The target is an Odoribacter protein of the alkyl hydroperoxide reductase/thiol specific antioxidant/Mal allergen family. Its binding site spans a strand, the loop that follows it and a neighbouring helical surface.

Target sequence: MKTKILILLTSLICDLQLSGQTIPENVTLKQLDGKEITFKEAVQQGPVIVSFWATWCKPCQSELEALKDLEDSWKNKVRIIAVSIDDARAMAKVKSLVKGKKWPFEVLLDPNKELYKAFNISAIPHVLVINDKKVVWTHSGYMPGNEVLVVDKALETIGKK

The binder is a 121-residue nanobody with this starting sequence: QVQLQESGGGLVQPGGSLRLSCAASGFTIAKSAMYWVRQAPEKGLEWVSTIVIRRGKIYYADSVKGRFTVSRDNAKNTLYLQMNSLKPEDAAQYYCAKYVDSPQGIEELYRGQGTQVTVSS

The predicted pose of the binder on its target:
């Protein structure tokens, strides 16, 4: 009884700002080829899983590897965008890692952490599910198996407005 | 309504074995991803194992692979952790856990009260 209440209260405080949040309108991200796209354009057709990661974040990369392994469950149903928060000097490392890992994801770059800050994210790994230009679900941290929850949550949004 | 009750902890010598049980109520484990996590004194939670029963997937931390085995009895709605070849570094409070939805659409890791495993020479 007490343990359940304490856990729920702590989580409620931490997560209230993210649920139901509309997406930022004017945040511009870079594609791997250097071209720009607004985040709003990037997620206009959903549902979209947005995964915040960096080349220095091993748990982030473990989550993305697990999502790659689940590709048959989400491909052609849900989009996945891996957003790197590495700074501008790490672009070659980001490209090399993505190519070497053969990740099937769309990859966008947030080198000034503009998107990261707009969502008030305090740590990575962090995942958003976006549908109809709204954040409908979030998750912070990674334990193996979480990727199944992320994909299932995104699949649940199909056909909903 | 979700309740998890761990049992089966105790004191063993290095190399010994224990079998932990996790009795679940308020939900069906067969439809859930279930976790084993542990916490040693003055440390954060450490992931041990995940089972996603409906997908037939089981995952283990590198530190326990080959020594620990997760199983379940869906009819009893009970999860098990067989721990063999126990080491001093395995001593911890062990919890079974699952994610539960909050009203705000954020999932939280719910765990039981845990069961203590002590490994001493």
């Amino acid at each position: 009884m007490k343990t359940k209440i304490l856990i729920l209260l702590t989580s409620l405080i931490c997560d209230l700002q993210l649920s139901g949040q509309t997406i930022p309108e004017n945040v511009t991200l870079k594609q791997l080829d250097g071209k720009e796209i607004t985040f709003k354009e990037a997620v206009q057709q959903g549902p979209v899983i947005v995964s915040f990661w960096a080349t220095w974040c091993k748990p982030c990369q473990s989550e993305l590897e697990a999502l790659k392994d689940l590709e048959d469950s989400w491909k052609n149903k849900v989009r996945i965008i891996a957003v790197s928060i590495d700074d501008a000097r790490a672009m070659a490392k980001v490209k090399s890692l993505v190519k070497g890992k053969k990740w099937p994801f769309e990859v966008l770059l947030d080198p000034n952490k503009e998107l990261y800050k707009a969502f008030n994210i305090s740590a990575i790994p962090h995942v958003l599910v976006i549908n109809d230009k709204k954040v409908v679900w979030t998750h912070s941290g990674y334990m193996p198996g979480n990727e199944v929850l992320v994909v299932d949550k995104a699949l649940e949004t199909i056909g909903k407005k | 309504q979700v309740q998890l009750q761990e049992s089966g902890g105790g004191l063993v010598q290095p190399g010994g074995s224990l079998r932990l049980s996790c009795a679940a109520s308020g939900f069906t484990i067969a439809k859930s991803a279930m976790y084993w996590v542990r916490q040693a004194p003055e440390k954060g939670l450490e992931w041990v194992s995940t089972i996603v029963i409906r997908r037939g997937k089981i995952y283990y931390a590198d530190s326990v692979k080959g020594r620990f085995t997760v199983s379940r009895d869906n009819a009893k709605n009970t999860l098990y952790l067989q721990m063999n070849s126990l080491k001093p570094e395995d001593a911890a409070q062990y919890y079974c856990a699952k994610y539960v939805d909050s009203p705000q659409g954020i999932e939280e890791l719910y765990r039981g009260q845990g069961t203590q495993v002590t490994v001493s020479s």

Residues are numbered sequentially along each chain, not by an antibody scheme. On the target, the strand includes V136 to H139, the loop M143 to G145, and the following helix N146 to K153. All structures and binding changes come from a computational model's assessment of each interface, not from measurement. Each variant is built from and compared with the reference, the best design so far.

## Variant 1: position 101

In the mutant with D to W at position 101, predicted target binding is diminished. D101, in the binder's CDR3 loop, forms a salt bridge with target K153. Tryptophan gives this up to lie against target W137, and the binder shifts. New packing elsewhere, on target L149 and G145, apparently does not compensate.

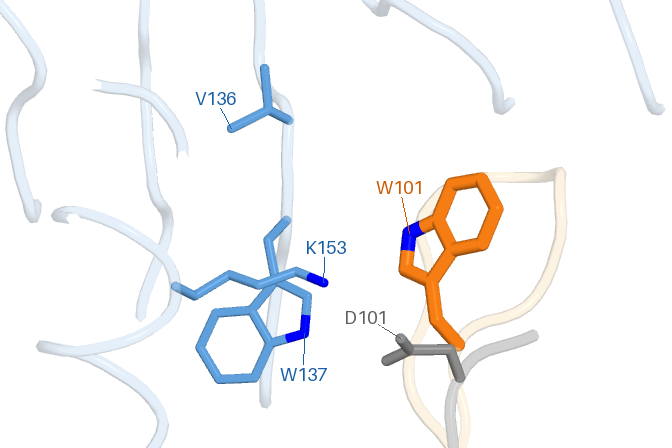
D to W at position 101 near target V136, W137 and K153, with the old side chain gray, the new one orange and target residues blue. The close-ups each come from a single predicted structure, whose polar contacts are dashed; the text counts only contacts that most of the models share.

## Variant 2: position 55

With R to H at position 55, predicted engagement with the target remains steady. In CDR2, arginine hydrogen-bonds to target S73 and rests on V148. Histidine loses the bond but keeps V148 and adds target L70, a seemingly even trade that is not carried forward.

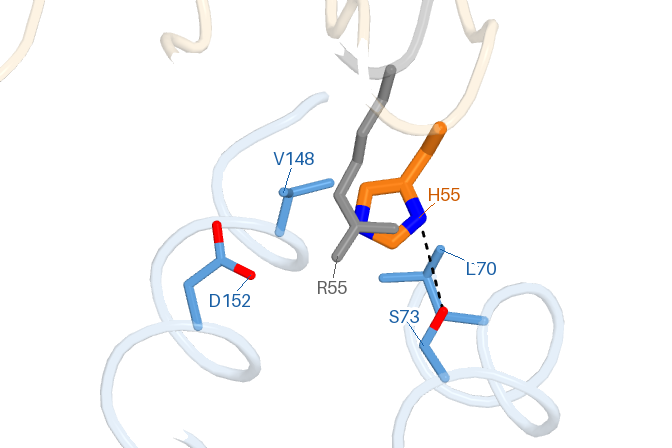
R to H at position 55, with target L70, S73, V148 and D152.

## Variant 3: positions 99 and 106

Following Y to I at position 99 and I to T at position 106, the binder is expected to hold the target less tightly. Y99 in CDR3 spans target H139, M143 and L149, whereas isoleucine reaches only L149 in a shifted pose. Residue 106 merely grazes the target in either form, so losing the broad ring is the likelier cause.

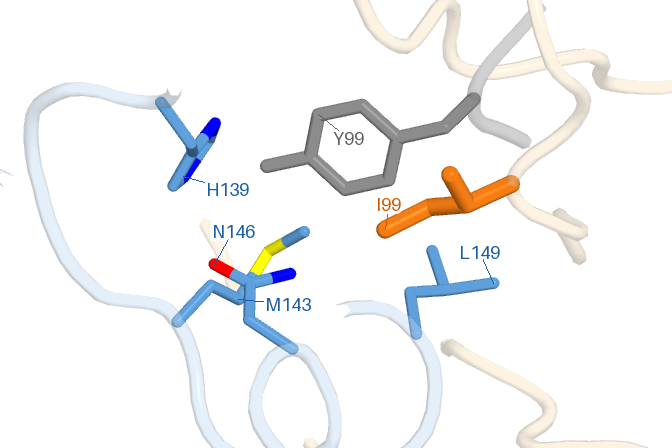
Y to I at position 99, with target H139, M143, N146 and L149.

## Variant 4: positions 103 and 110

Think of P to S at position 103 with Y to W at position 110 as neutral for predicted binding. Neither residue at 103 makes a lasting contact. Y110 leans on target K4, a contact that disappears as the binder shifts and so appears dispensable. The reference stays the same.

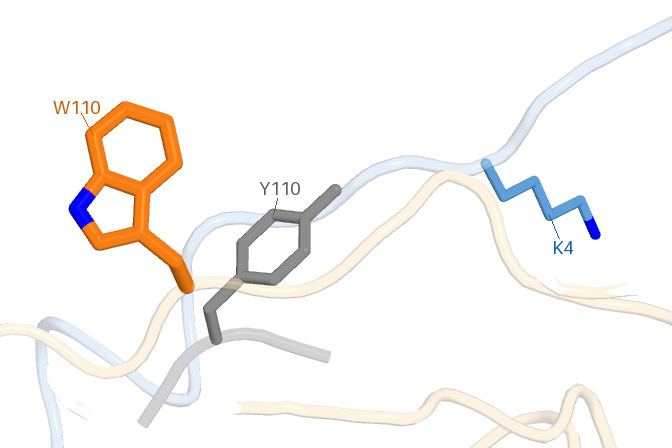
Y to W at position 110, with target K4.

## Variant 5: position 100

In the mutant with V to D at position 100, predicted binding is preserved. Valine has no stable partner on the target, and aspartate only brushes W137. The binder moves, losing the salt bridge from its D101 to target K153 while its Y59 gains packing on target G145. These changes may offset each other, and the substitution is not kept.

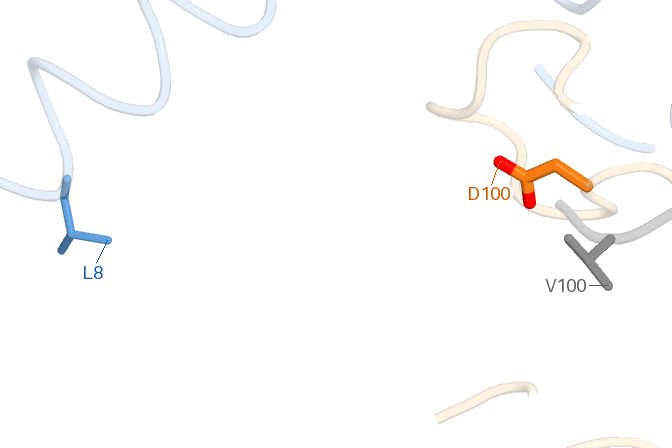
V to D at position 100, with target L8.

## Variant 6: positions 35 and 99

With Y to R at position 35 and Y to K at position 99, predicted engagement fades sharply. Both tyrosines lie against target M143, and Y35 in CDR1 also hydrogen-bonds to target N146. Two positive charges plausibly suit this largely nonpolar patch poorly, but the variant cannot be placed reliably enough to read its contacts.

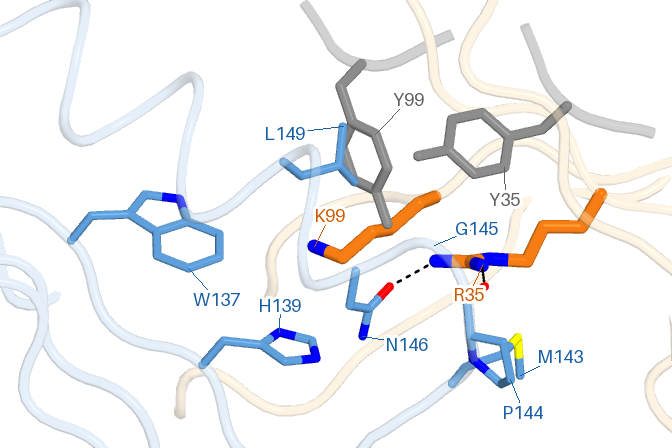
Y to R at position 35 and Y to K at position 99, with target residues including H139, M143, N146 and L149.

## Variant 7: positions 33 and 52

Following A to V at position 33 and V to I at position 52, the binder is predicted to bind far more tightly. A33 in CDR1 makes no consistent contact, but in the adjusted pose valine nestles against target G145, V148 and L149. Residue 52 stays marginal, skimming target V148 before and both G145 and V148 afterwards.

Valine's two extra methyl groups probably fill a hydrophobic gap where loop meets helix, although neither substitution is tested alone. Both are carried forward in the new reference.

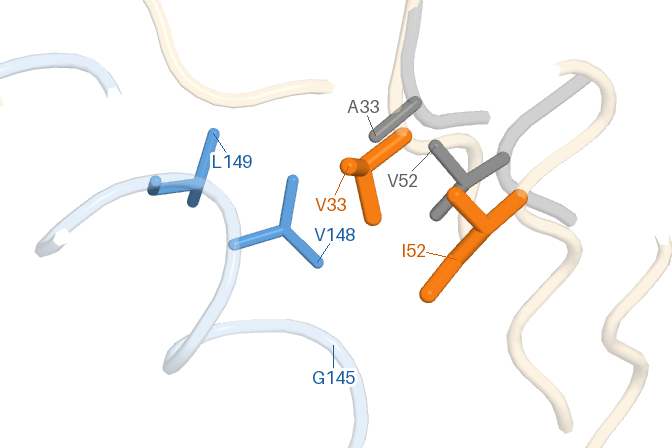
A to V at position 33 and V to I at position 52, with target G145, V148 and L149.

## Variant 8: positions 35 and 105

Think of Y to L at position 35 with G to L at position 105 as a large downgrade to predicted binding. Y35 covers target M143 and hydrogen-bonds to both the backbone and side chain of N146, while G105 lightly touches the target strand. Leucine cannot make the tyrosine's bonds and might crowd the strand at 105. Without a dependable pose, both explanations remain tentative.

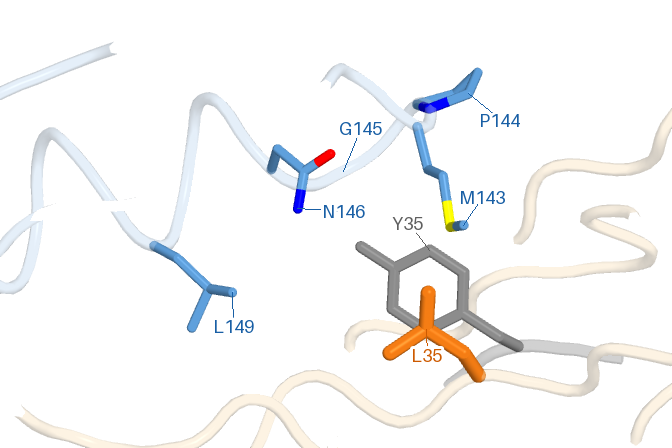
Y to L at position 35, with target M143 to N146 and L149.

## Variant 9: positions 50 and 54

In the mutant with T to Y at position 50 and R to H at position 54, predicted binding is greatly diminished. T50 sits against target P144 and hydrogen-bonds to its backbone, and R54 forms a salt bridge with target D152. Tyrosine may be too bulky for the first role and mostly neutral histidine ill suited to the second, but the modelled complex is too uncertain to tell.

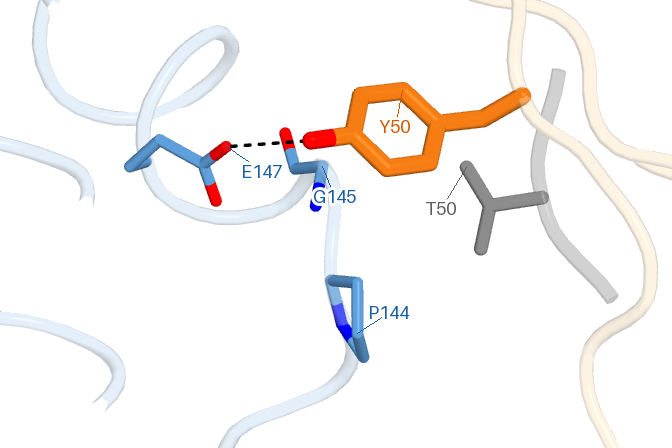
T to Y at position 50, with target P144, G145 and E147.

## Variant 10: positions 99 and 103

With Y to L at position 99 and P to V at position 103, modelled engagement falls steeply. Like isoleucine, leucine keeps target L149 but loses H139 and M143. Residue 103 has no persistent contact either way, which suggests that the difficulty lies at 99 and that hydrophobicity alone is insufficient there.

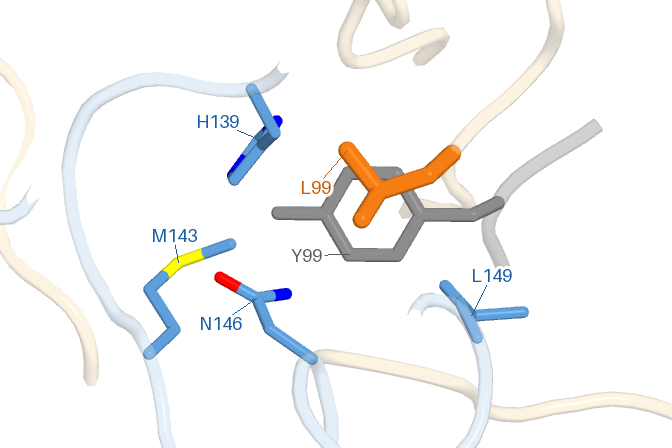
Y to L at position 99, with target H139, M143, N146 and L149.

## Variant 11: positions 54 and 104

Following R to Y at position 54 and Q to Y at position 104, the binder is expected to bind far less tightly. Y54 touches and hydrogen-bonds to target D152 but cannot pair with its charge, and residue 104 loses faint contact with target Q17 and L18.

Binder R55 takes over the salt bridge and some new packing appears. However, binder V33 leaves target G145 and V148, and binder Y35 loses its bond to the N146 backbone. The cost may therefore lie in this wider rearrangement.

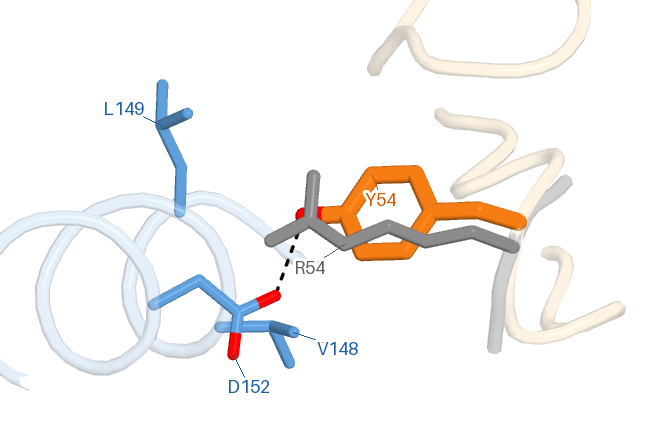
R to Y at position 54, with the old binder laid onto the new pose beside target V148, L149 and D152.

## Variant 12: position 99

Think of Y to Q at position 99 as a major downgrade to computed binding. Glutamine retains target L149 but not H139 or M143. As the pose changes, binder V33 loses L149 and binder Y35 loses its bond to the backbone of target N146. This single substitution isolates position 99 and suggests that the ring also steadies neighbouring contacts.

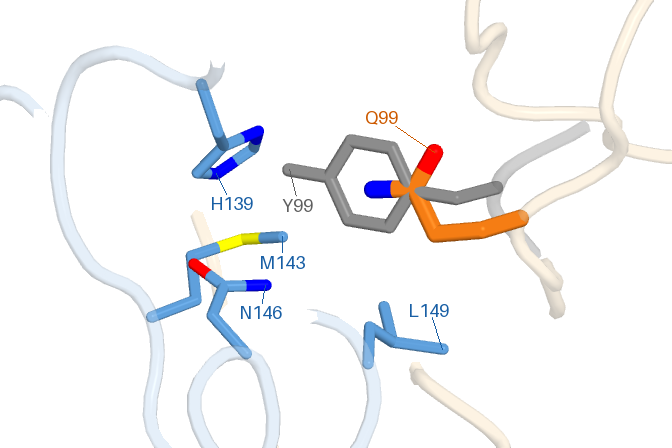
Y to Q at position 99, with target H139, M143, N146 and L149.

## Variant 13: position 107

In the mutant with E to N at position 107, predicted binding is enhanced. In the reference, this CDR3 glutamate rests on target W137 and hydrogen-bonds to H139. Asparagine keeps both, adds packing on H139 and forms a backbone-to-backbone hydrogen bond with target T138. Elsewhere, binder Y35 gains a bond to the target P144 backbone, and binder V37 and Y99 meet target M143 and N146, respectively.

A shorter, uncharged side chain probably lets CDR3 settle closer to the strand. This variant becomes the reference.

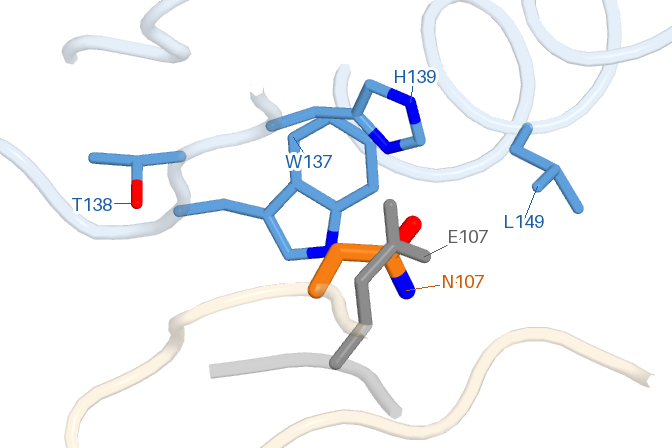
E to N at position 107, with target W137, T138, H139 and L149.

## Variant 14: position 107

With N to S at position 107, predicted engagement holds level. Serine reproduces asparagine's contacts with target W137, T138 and H139, including the bond between backbones. Small size and polarity thus seem to matter more than the amide itself. The reference keeps N107.

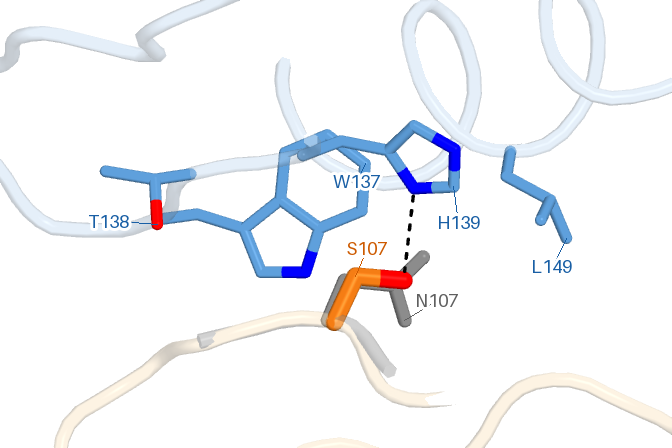
N to S at position 107, with target W137, T138, H139 and L149.

## Variant 15: position 35

Following Y to R at position 35, the binder is predicted to bind less tightly. Arginine still lies on target M143 and bonds to the P144 backbone and N146 side chain, but misses the N146 backbone. Binder Y99 also loses target N146, and binder L109 loses M143. A flexible, charged chain appears to be only a partial substitute for the phenol ring.

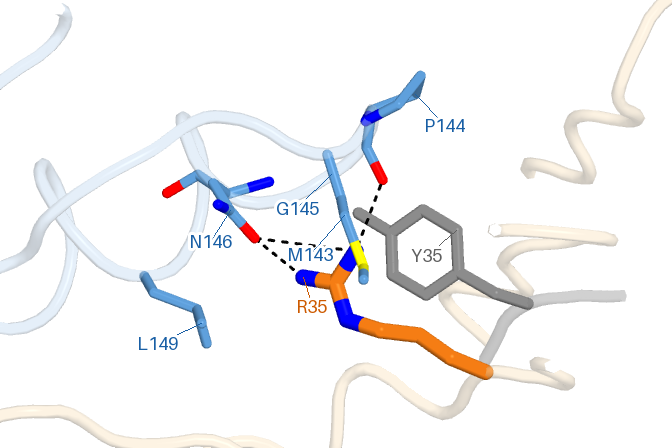
Y to R at position 35, with target M143 to N146 and L149.

## Variant 16: position 107

Think of N to H at position 107 as a downgrade to modelled binding. Histidine still touches target W137 and H139 and now hydrogen-bonds to W137, but the bonds to T138 and H139 are gone. So are the contacts that binder Y35, V37 and Y99 gain with asparagine. Like glutamate, the ring may be too large for a close approach.

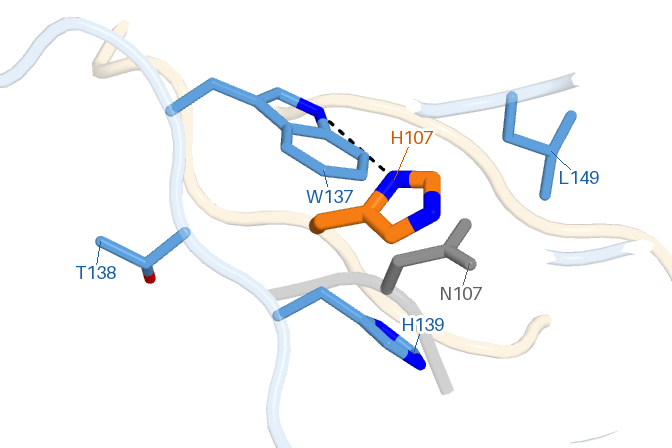
N to H at position 107, with target W137, T138, H139 and L149.

## Variant 17: position 106

In the mutant with I to T at position 106, computed binding is preserved, and the reference is unchanged. Both side chains only skim target T138. This tolerance supports the inference that position 99 accounts for the loss in variant 3.

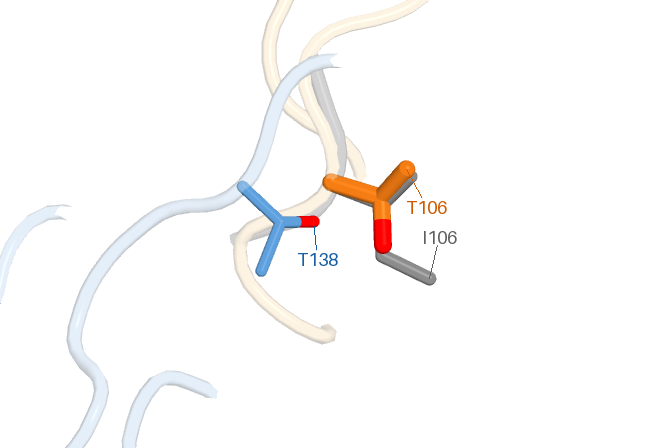
I to T at position 106, with target T138.

## Variant 18: position 105

With G to I at position 105, predicted engagement fades. In the reference, glycine forms a backbone-to-backbone hydrogen bond with target T138, whereas isoleucine has no sustained contact. Binder Y35 also loses its bond to target P144, and binder Y99 its packing on N146. A branched side chain probably hinders the conformation that brings CDR3 alongside the strand.

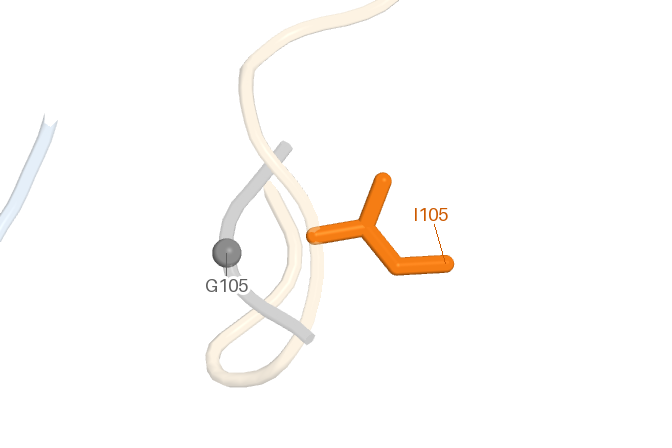
G to I at position 105, with the old binder laid onto the new pose.

## What the target favors

The best design overall is variant 13, which carries A to V at position 33, V to I at position 52 and E to N at position 107. Its interface is modelled with confidence, and its predicted binding is far better than the starting design's.

Final sequence: QVQLQESGGGLVQPGGSLRLSCAASGFTIAKSVMYWVRQAPEKGLEWVSTIIIRRGKIYYADSVKGRFTVSRDNAKNTLYLQMNSLKPEDAAQYYCAKYVDSPQGINELYRGQGTQVTVSS

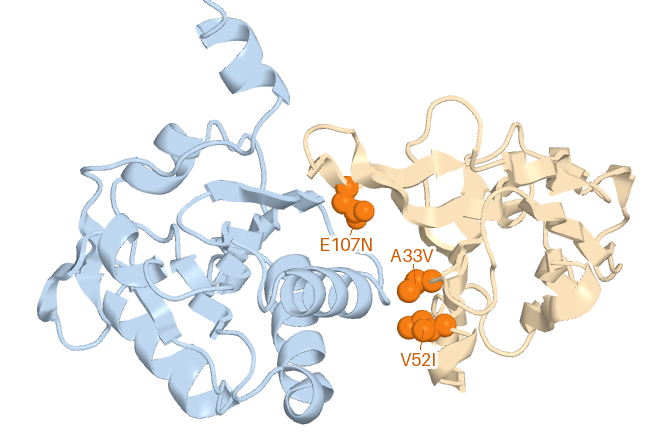
The whole final complex, with the target pale blue, the binder pale orange and side chains that differ from the start as orange spheres.

The predictions favor a core of two binder tyrosines, with Y35 bonding to target P144 and N146, and Y99 spanning target H139, M143, N146 and L149. Binder V37, W47 and L109 complete the nonpolar cover of M143. Beside this core, the branched hydrophobic pair V33 and I52 is preferred near target G145 and V148.

Along the target strand, the predictions favor glycine at binder position 105 and a small, neutral polar residue, asparagine or serine, at 107, allowing both backbones to bond to T138. Binder T50 against target P144, and the charge pairs from binder R54 to D152 and D101 to K153, are worth retaining on less direct evidence: positions 50 and 54 change only alongside another substitution, and one variant loses the K153 bridge without a net cost.

Binder positions 55, 100, 106 and 110 tolerate the substitutions tried, and 103 accepts serine. The changes to avoid, by these predictions, are replacing either core tyrosine with an aliphatic, amide or charged side chain, putting tryptophan at 101, and adding bulk at 105 or 107.